User: The target is a PadR family transcription regulator N-terminal domain-containing protein, and the binder is a 63-residue minibinder.

Target sequence: MGNSKLYRGSLHTIILKLLEEHGKMYGYEITQKVKEITKGELNITEGALYPALHKLEAEELLDVEIAKVENRLRKYYKLTEKGSIETESKLKELEEYIRNMHTLVNAKWSI

Starting design: SEEEEDARTMAALAAEDPEYAFNQLFLRTKALSKVAEGEIHLSRKTIERYFRIIYRLLDGLKR

Computed backbone of the complex, before any changes:
Amino acid sequence: MGNSKLYRGSLHTIILKLLEEHGKMYGYEITQKVKEITKGELNITEGALYPALHKLEAEELLDVEIAKVENRLRKYYKLTEKGSIETESKLKELEEYIRNMHTLVNAKWSI
Amino acid sequence: SEEEEDARTMAALAAEDPEYAFNQLFLRTKALSKVAEGEIHLSRKTIERYFRIIYRLLDGLKR
């Protein structure tokens, strides 16, 4: 089988990198940023987002904090120290995996 | 048409795992992996579009 853990975790890596770059984020901000970056061509649903956040929290890569914003309580997410340490390598692994797939697709028919 | 064939291929793949219905990134990266392994066929136009979107995402994350 291919490296299913890497592409199953691609959303996890995206979330980690966004938190690294932007600090604390609310869940909807994560989905909006992905939509902005991809010009609407890739949309993350709540059904994908929140299980990924839960798994990253269980792996101790991010924390959840509750803040009062405009008289409402909202959850925001931020990297832990472990998450900050691991984000760069996870992104590098994802990038290498994507490029390797691209090479194989372009070459799959040659000798 | 190629677009209709690609849509049928992606719909069949999406039906294999409930997570695909919610996670386009996962669906598309899985599809590209299966194309690379020779398990499914997608048109060159669709393959290059998926890579272009993914590269745009990866580049945009660094800003």

How does this design sit on the target?

Expert: Its second and third helices cover a largely hydrophobic surface that includes the target's Y7, I14, I37, I98 and M101. The loop before helix 2 reaches the target's R8, T45 and A48. All structures and binding outcomes here are computer predictions, not measurements.

User: What does the mutation F51T do?

Expert: F51, in helix 3, rests against the target's I98, M101, H102 and V105. This variant is expected to be a much weaker binder, and it cannot be placed reliably on the target. Threonine is probably too small and polar to cover that patch.

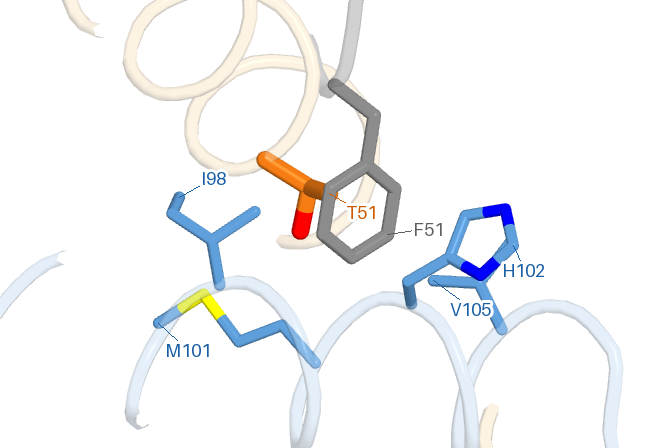
F51T near the target's I98, M101, H102 and V105, with the old side chain gray, the new one orange and target residues blue. These views use one predicted model apiece and draw its polar contacts as dashes; the description keeps to bonds found in a majority of the models.

User: And E48L, in the same helix?

Expert: E48 has no consistent partner on the target. The mutation is predicted to weaken binding sharply, leaving the binder's placement uncertain. The contacts don't explain the loss.

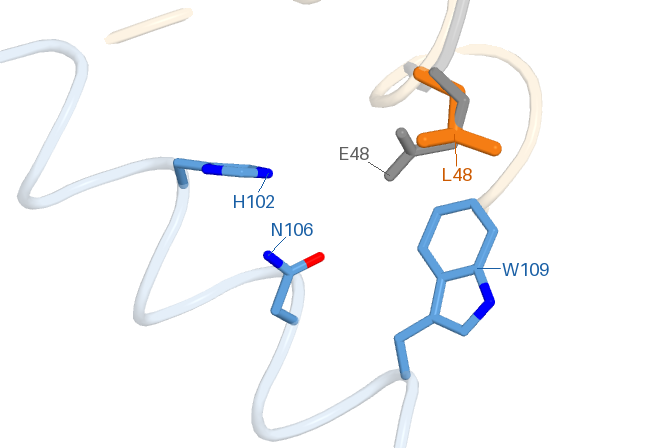
E48L with the target's H102, N106 and W109.

User: What about L57F?

Expert: L57, also in helix 3, lies against the target's I14, I37 and T38. The variant is expected to be a far weaker binder. Phenylalanine keeps those neighbours and reaches the target's V34 and L42, but the binder's F22 and Q24 lose contacts. The ring may be too bulky to fit without disturbing the nearby loop.

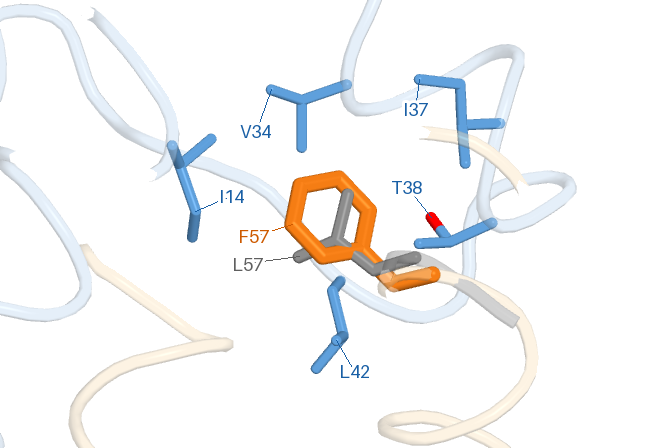
L57F among the target's I14, V34, I37, T38 and L42.

User: How does T29F fare, in helix 2?

Expert: T29 only grazes the target's Y7, S10, I98 and M101. Predicted binding hardly changes. The ring presses against those residues and the target's L94 and Y97, while the binder's E19 loses its salt bridge to the target's R8. Gains and losses may cancel, and the starting design remains the running best.

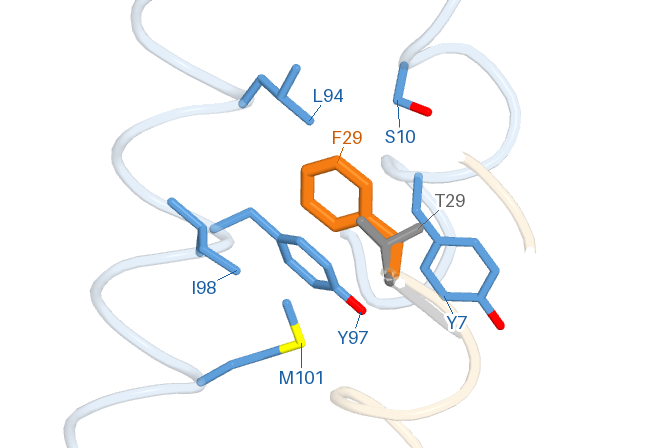
T29F with the target's Y7, S10, L94, Y97, I98 and M101.

User: What if G60L is made?

Expert: G60, late in helix 3, just brushes the target's I37. This mutation is predicted to weaken binding greatly. Leucine finds no lasting partner and the binder shifts, with its E19 leaving the target's R8 for L18, H22 and I37. Perhaps the original arrangement has little room for a side chain here.

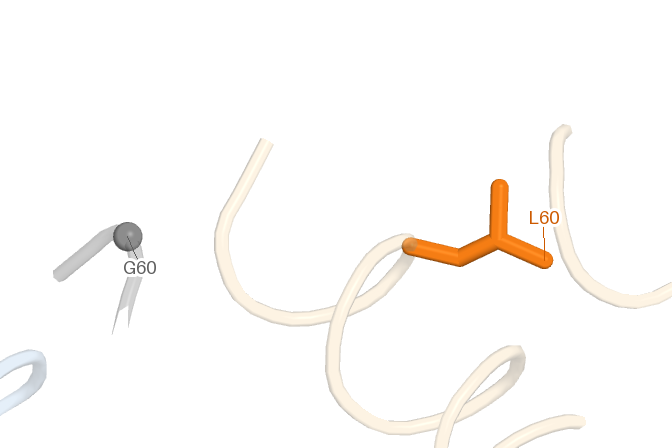
G60L, with the old binder laid onto the new pose and no target residue near enough to draw.

User: What happens with N23D, in the loop?

Expert: N23 touches the target's A48. The variant is expected to be a stronger binder and becomes the running best. Aspartate keeps that contact and adds the target's L11, while the binder's Y20 settles against the target's R8. Some other contacts go. A negative charge just before helix 2 may stabilize the start of that helix.

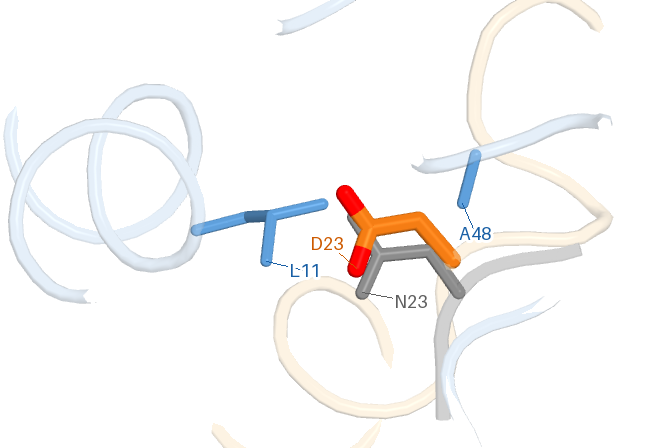
N23D beside the target's L11 and A48.

User: With N23D kept, what do F22N and L25E do together?

Expert: F22, in the loop, makes a backbone hydrogen bond to the target's T45. L25, in helix 2, nestles among the target's S10, L11, I14 and L42. The pair is predicted to weaken binding. N22 keeps the backbone bond, and E25 hydrogen-bonds to the target's S10 but puts a charge beside I14 and L42. That could be costly, though neither mutation is tested alone.

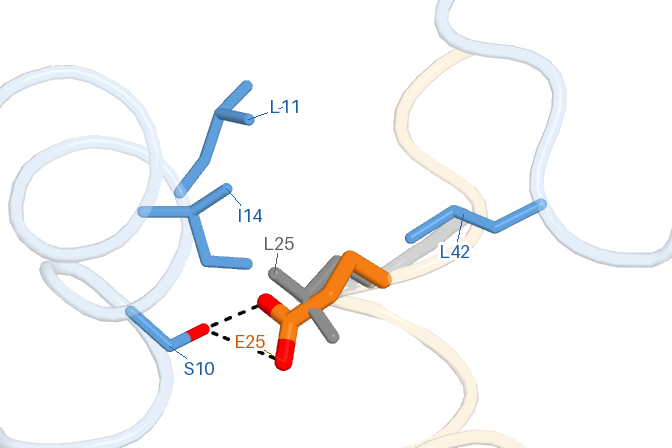
L25E with the target's S10, L11, I14 and L42.

User: And L25A with E37A?

Expert: L25 occupies that same pocket, and E37, in helix 2, skims the target's N3 and K108. The variant is expected to bind about as well as the running best. A25 makes only glancing contact with the pocket, and A37 with the target's K108. Filling this pocket seems dispensable, unless one mutation masks the other.

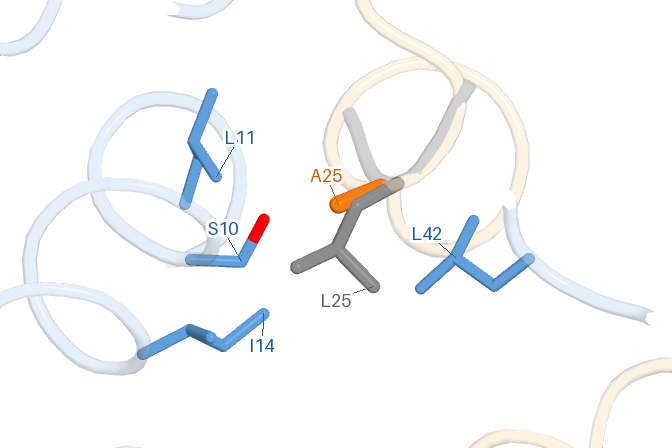
L25A with the target's S10, L11, I14 and L42.

User: What about F26L with E37D?

Expert: F26, in helix 2, leans on the target's Y7 and R8, while E37 has just those faint contacts. A much weaker binder is expected. L26 keeps the target's Y7 but loses R8, and D37 still only brushes K108. Losing an aromatic face against arginine is a plausible cause, but aspartate also suits helices poorly, so the blame cannot be assigned.

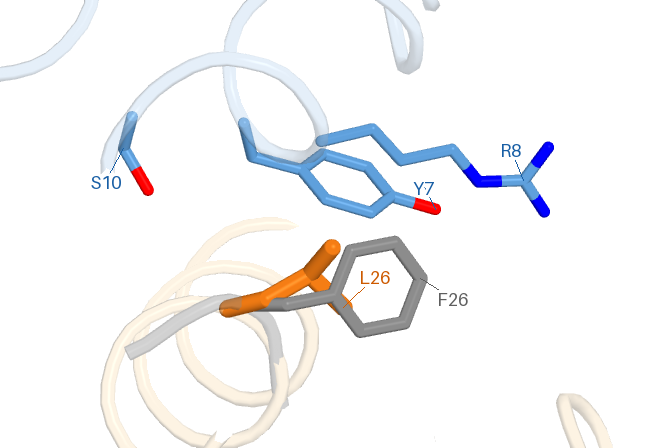
F26L near the target's Y7, R8 and S10.

User: What does Y55L do?

Expert: Y55, in helix 3, lies against the target's I98 and H102 and hydrogen-bonds to the histidine. The mutation is predicted to weaken binding severely, and no dependable bound arrangement emerges. A branched, wholly nonpolar side chain may be a poor neighbour for the target's H102.

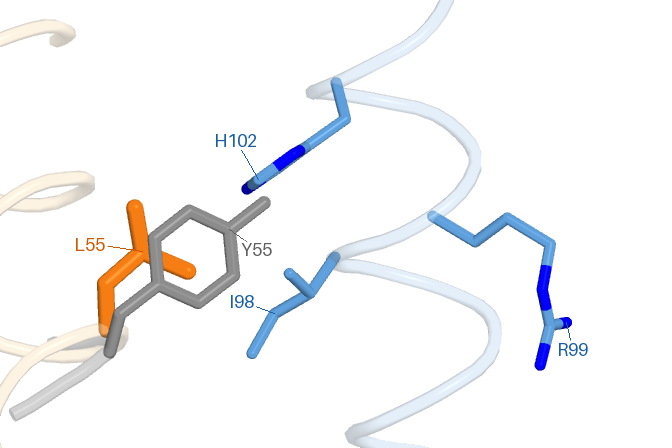
Y55L with the target's I98, R99 and H102.

User: And A36L, in helix 2?

Expert: A36 meets the target's M101 and L104. Predicted binding stays about level. Leucine also reaches the target's V105, so there seems to be room here but little reward for filling it.

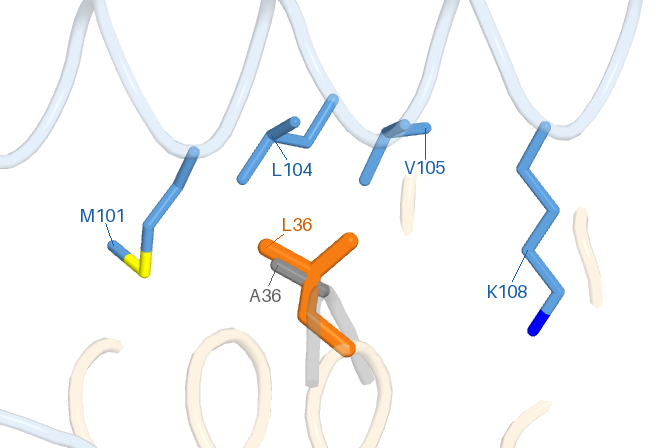
A36L with the target's M101, L104, V105 and K108.

User: How does G60P compare?

Expert: G60 still sits at the fringe of the target's I37. The variant is expected to be a weaker binder. Proline makes no sustained contact, and the binder's R28 loses its hydrogen bond to the backbone of the target's E41. Proline may distort helix 3, and like leucine it adds bulk where glycine has none.

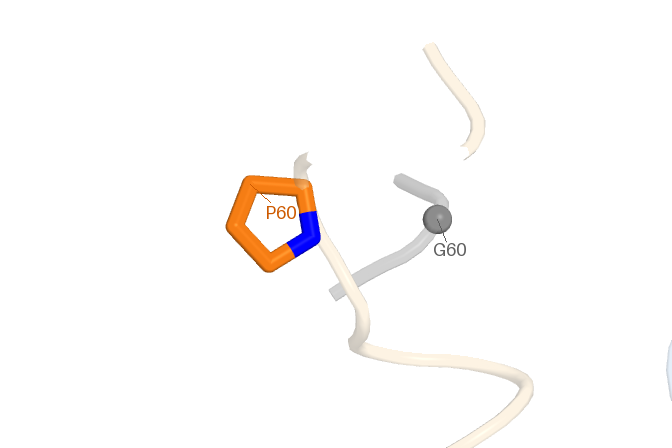
G60P, with the old binder laid onto the new pose and no target residue near enough to draw.

User: What about F22D?

Expert: F22 holds the target's T45 through its backbone. This mutation is predicted to strengthen binding, and it joins N23D in the running best. Aspartate keeps the same bond, so the contacts don't explain the gain. A polar side chain may suit this loop better than a ring with little to rest on.

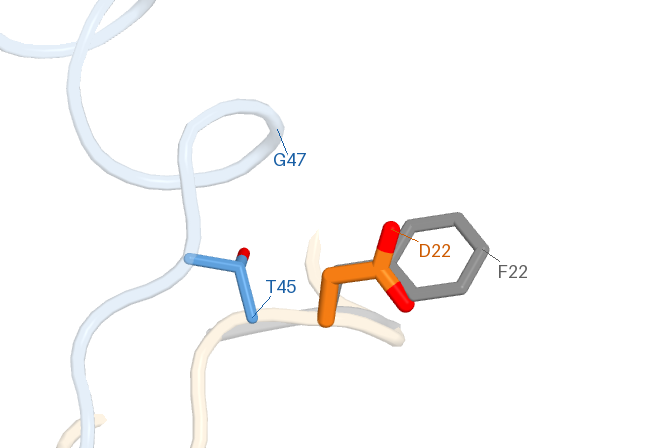
F22D beside the target's T45 and G47.

User: From there, what do T29I and K62R do?

Expert: T29 now touches the target's Y7 and Y97, and K62, at the end of helix 3, forms a salt bridge with the target's E95. The variant is expected to be a stronger binder, so both mutations are carried forward. I29 adds hydrophobic contact with the target's I98. R62 pairs with the target's E88 and E95 and rests on L91, despite approaching the positive K17. Either mutation, or both, could account for the gain.

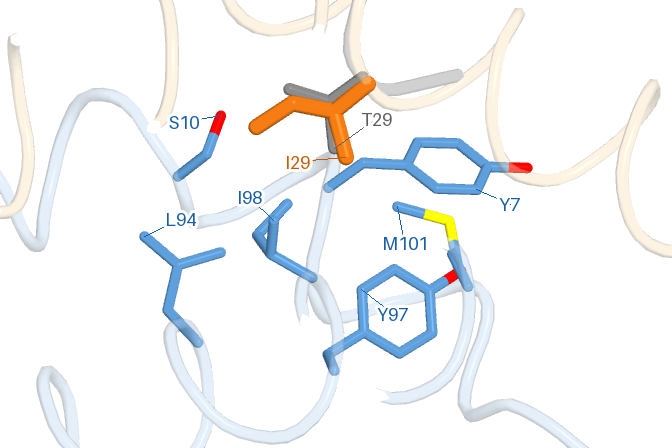
T29I with the target's Y7, S10, L94, Y97, I98 and M101.

User: What happens with R56W?

Expert: R56, in helix 3, runs along the target's I37, T38 and K39, close to that lysine's like charge. No real change in binding is predicted. Tryptophan keeps the target's T38 and K39 but loses I37, which may offset any relief from repulsion.

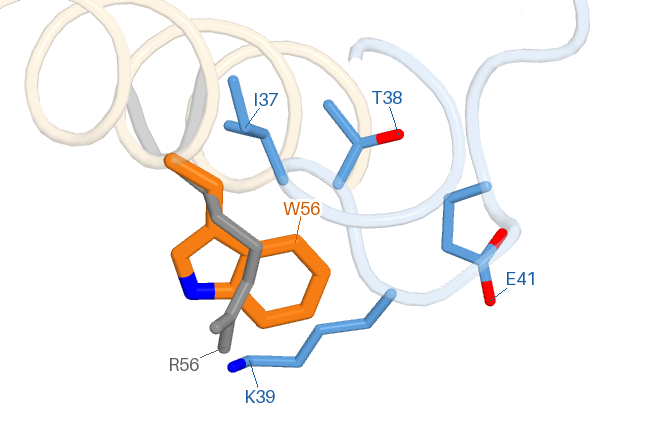
R56W with the target's I37, T38, K39 and E41.

User: And Y20W, in the loop?

Expert: Y20 rests against the target's R8. The swap is predicted to weaken binding. Tryptophan still meets that arginine, but the binder's R28, A36 and I53 lose contacts, so the larger ring may nudge the binder off its seat.

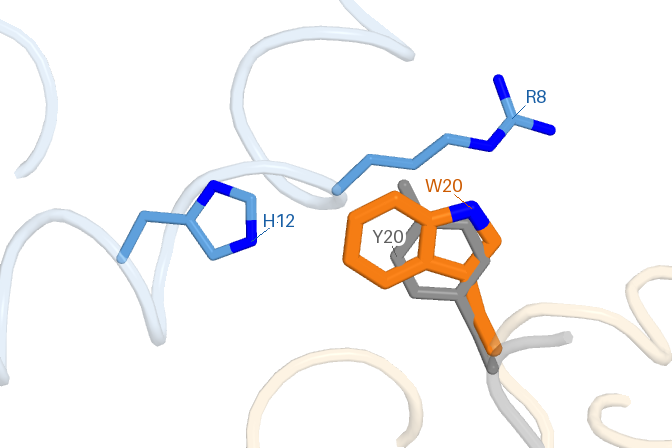
Y20W near the target's R8 and H12.

User: What does I53H do?

Expert: I53, in helix 3, touches the target's T38 and E41. Binding is expected to be much the same. Histidine trades the target's T38 for L42 and keeps E41, suggesting that this partly polar spot accepts either kind of side chain.

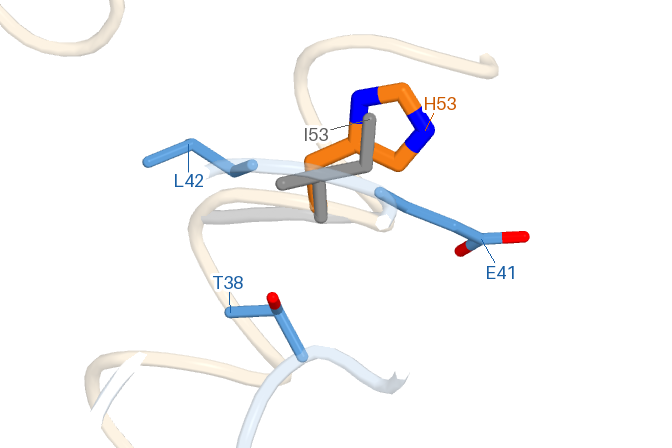
I53H with the target's T38, E41 and L42.

User: How about L25W with R44K?

Expert: L25 sits against the target's S10, I14 and L42, and R44, in helix 3, against the target's W109. Together the mutations are expected to give a weaker binder. W25 adds hydrogen bonds to the target's S10 and contact with L11, while K44 stays on W109. Tryptophan may crowd the pocket, or lysine may cover the target's ring less well than arginine does.

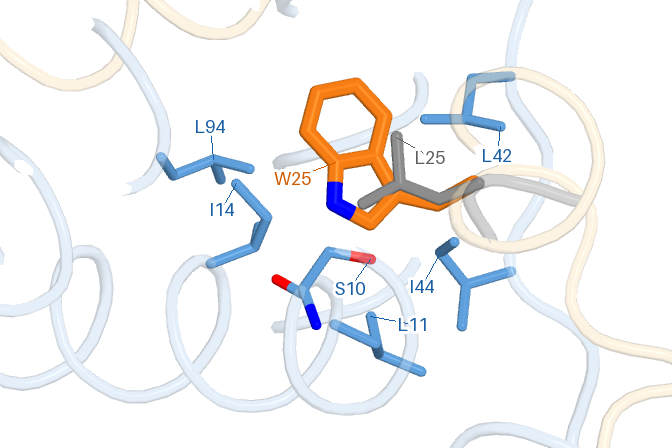
L25W with the target's S10, L11, I14, L42, I44 and L94.

User: And Y55Q?

Expert: Y55 still contacts the target's I98 and hydrogen-bonds to H102. Predicted binding is essentially unchanged, although glutamine only grazes I98 and loses the bond. Neither ring nor bond seems essential in this design. Glutamine's polarity may suit the site better than leucine, but Y55L is made in an earlier running best, so the comparison is imperfect.

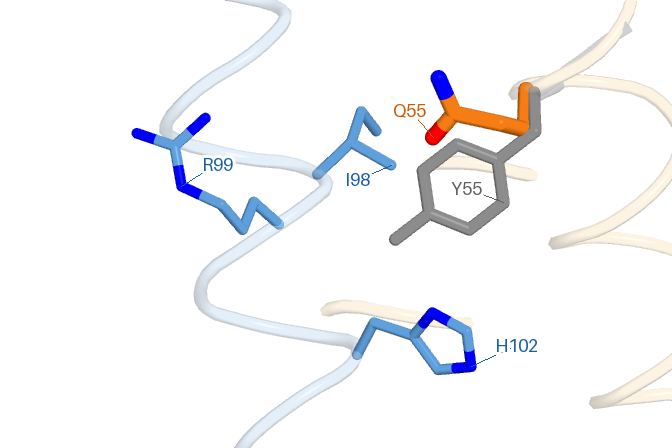
Y55Q with the target's I98, R99 and H102.

User: Which design is best overall?

Expert: The one carrying F22D, N23D, T29I and K62R, which is expected to be a much stronger binder than the start and has a confidently modelled interface.

Final design: SEEEEDARTMAALAAEDPEYADDQLFLRIKALSKVAEGEIHLSRKTIERYFRIIYRLLDGLRR

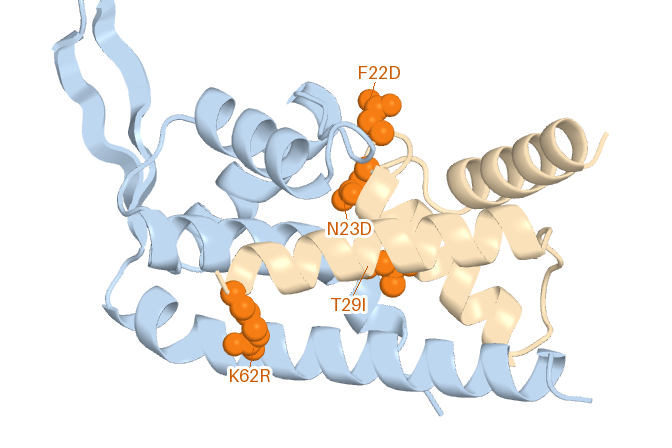
The final complex, with the target pale blue, the binder pale orange and the side chains that differ from the start as orange spheres.

User: So what does this target want from a binder?

Expert: The predictions favor a hydrophobic core with closely matched side chains. Binder position 51 suits phenylalanine against the target's I98, M101, H102 and V105, and position 57 suits leucine against I14 and T38. Beside the target's R8, they favor tyrosine at binder position 20 and probably phenylalanine at 26.

They also favor aspartates at binder loop positions 22 and 23. Isoleucine at 29, facing the target's Y7, Y97 and I98, and arginine at 62, facing E88 and E95, are supported only as a pair. Binder positions 36, 53 and 56 tolerate the substitutions tried, and 55 accepts tyrosine or glutamine.

The binder changes to avoid are threonine at 51, leucine at 48 or 55, larger rings at 20 or 57, and leucine or proline in place of G60. Glutamate and tryptophan at 25 are suspect too, though each is seen only with another mutation. Extra contacts alone do not reliably strengthen predicted binding, perhaps because added bulk can unsettle the rest of the interface.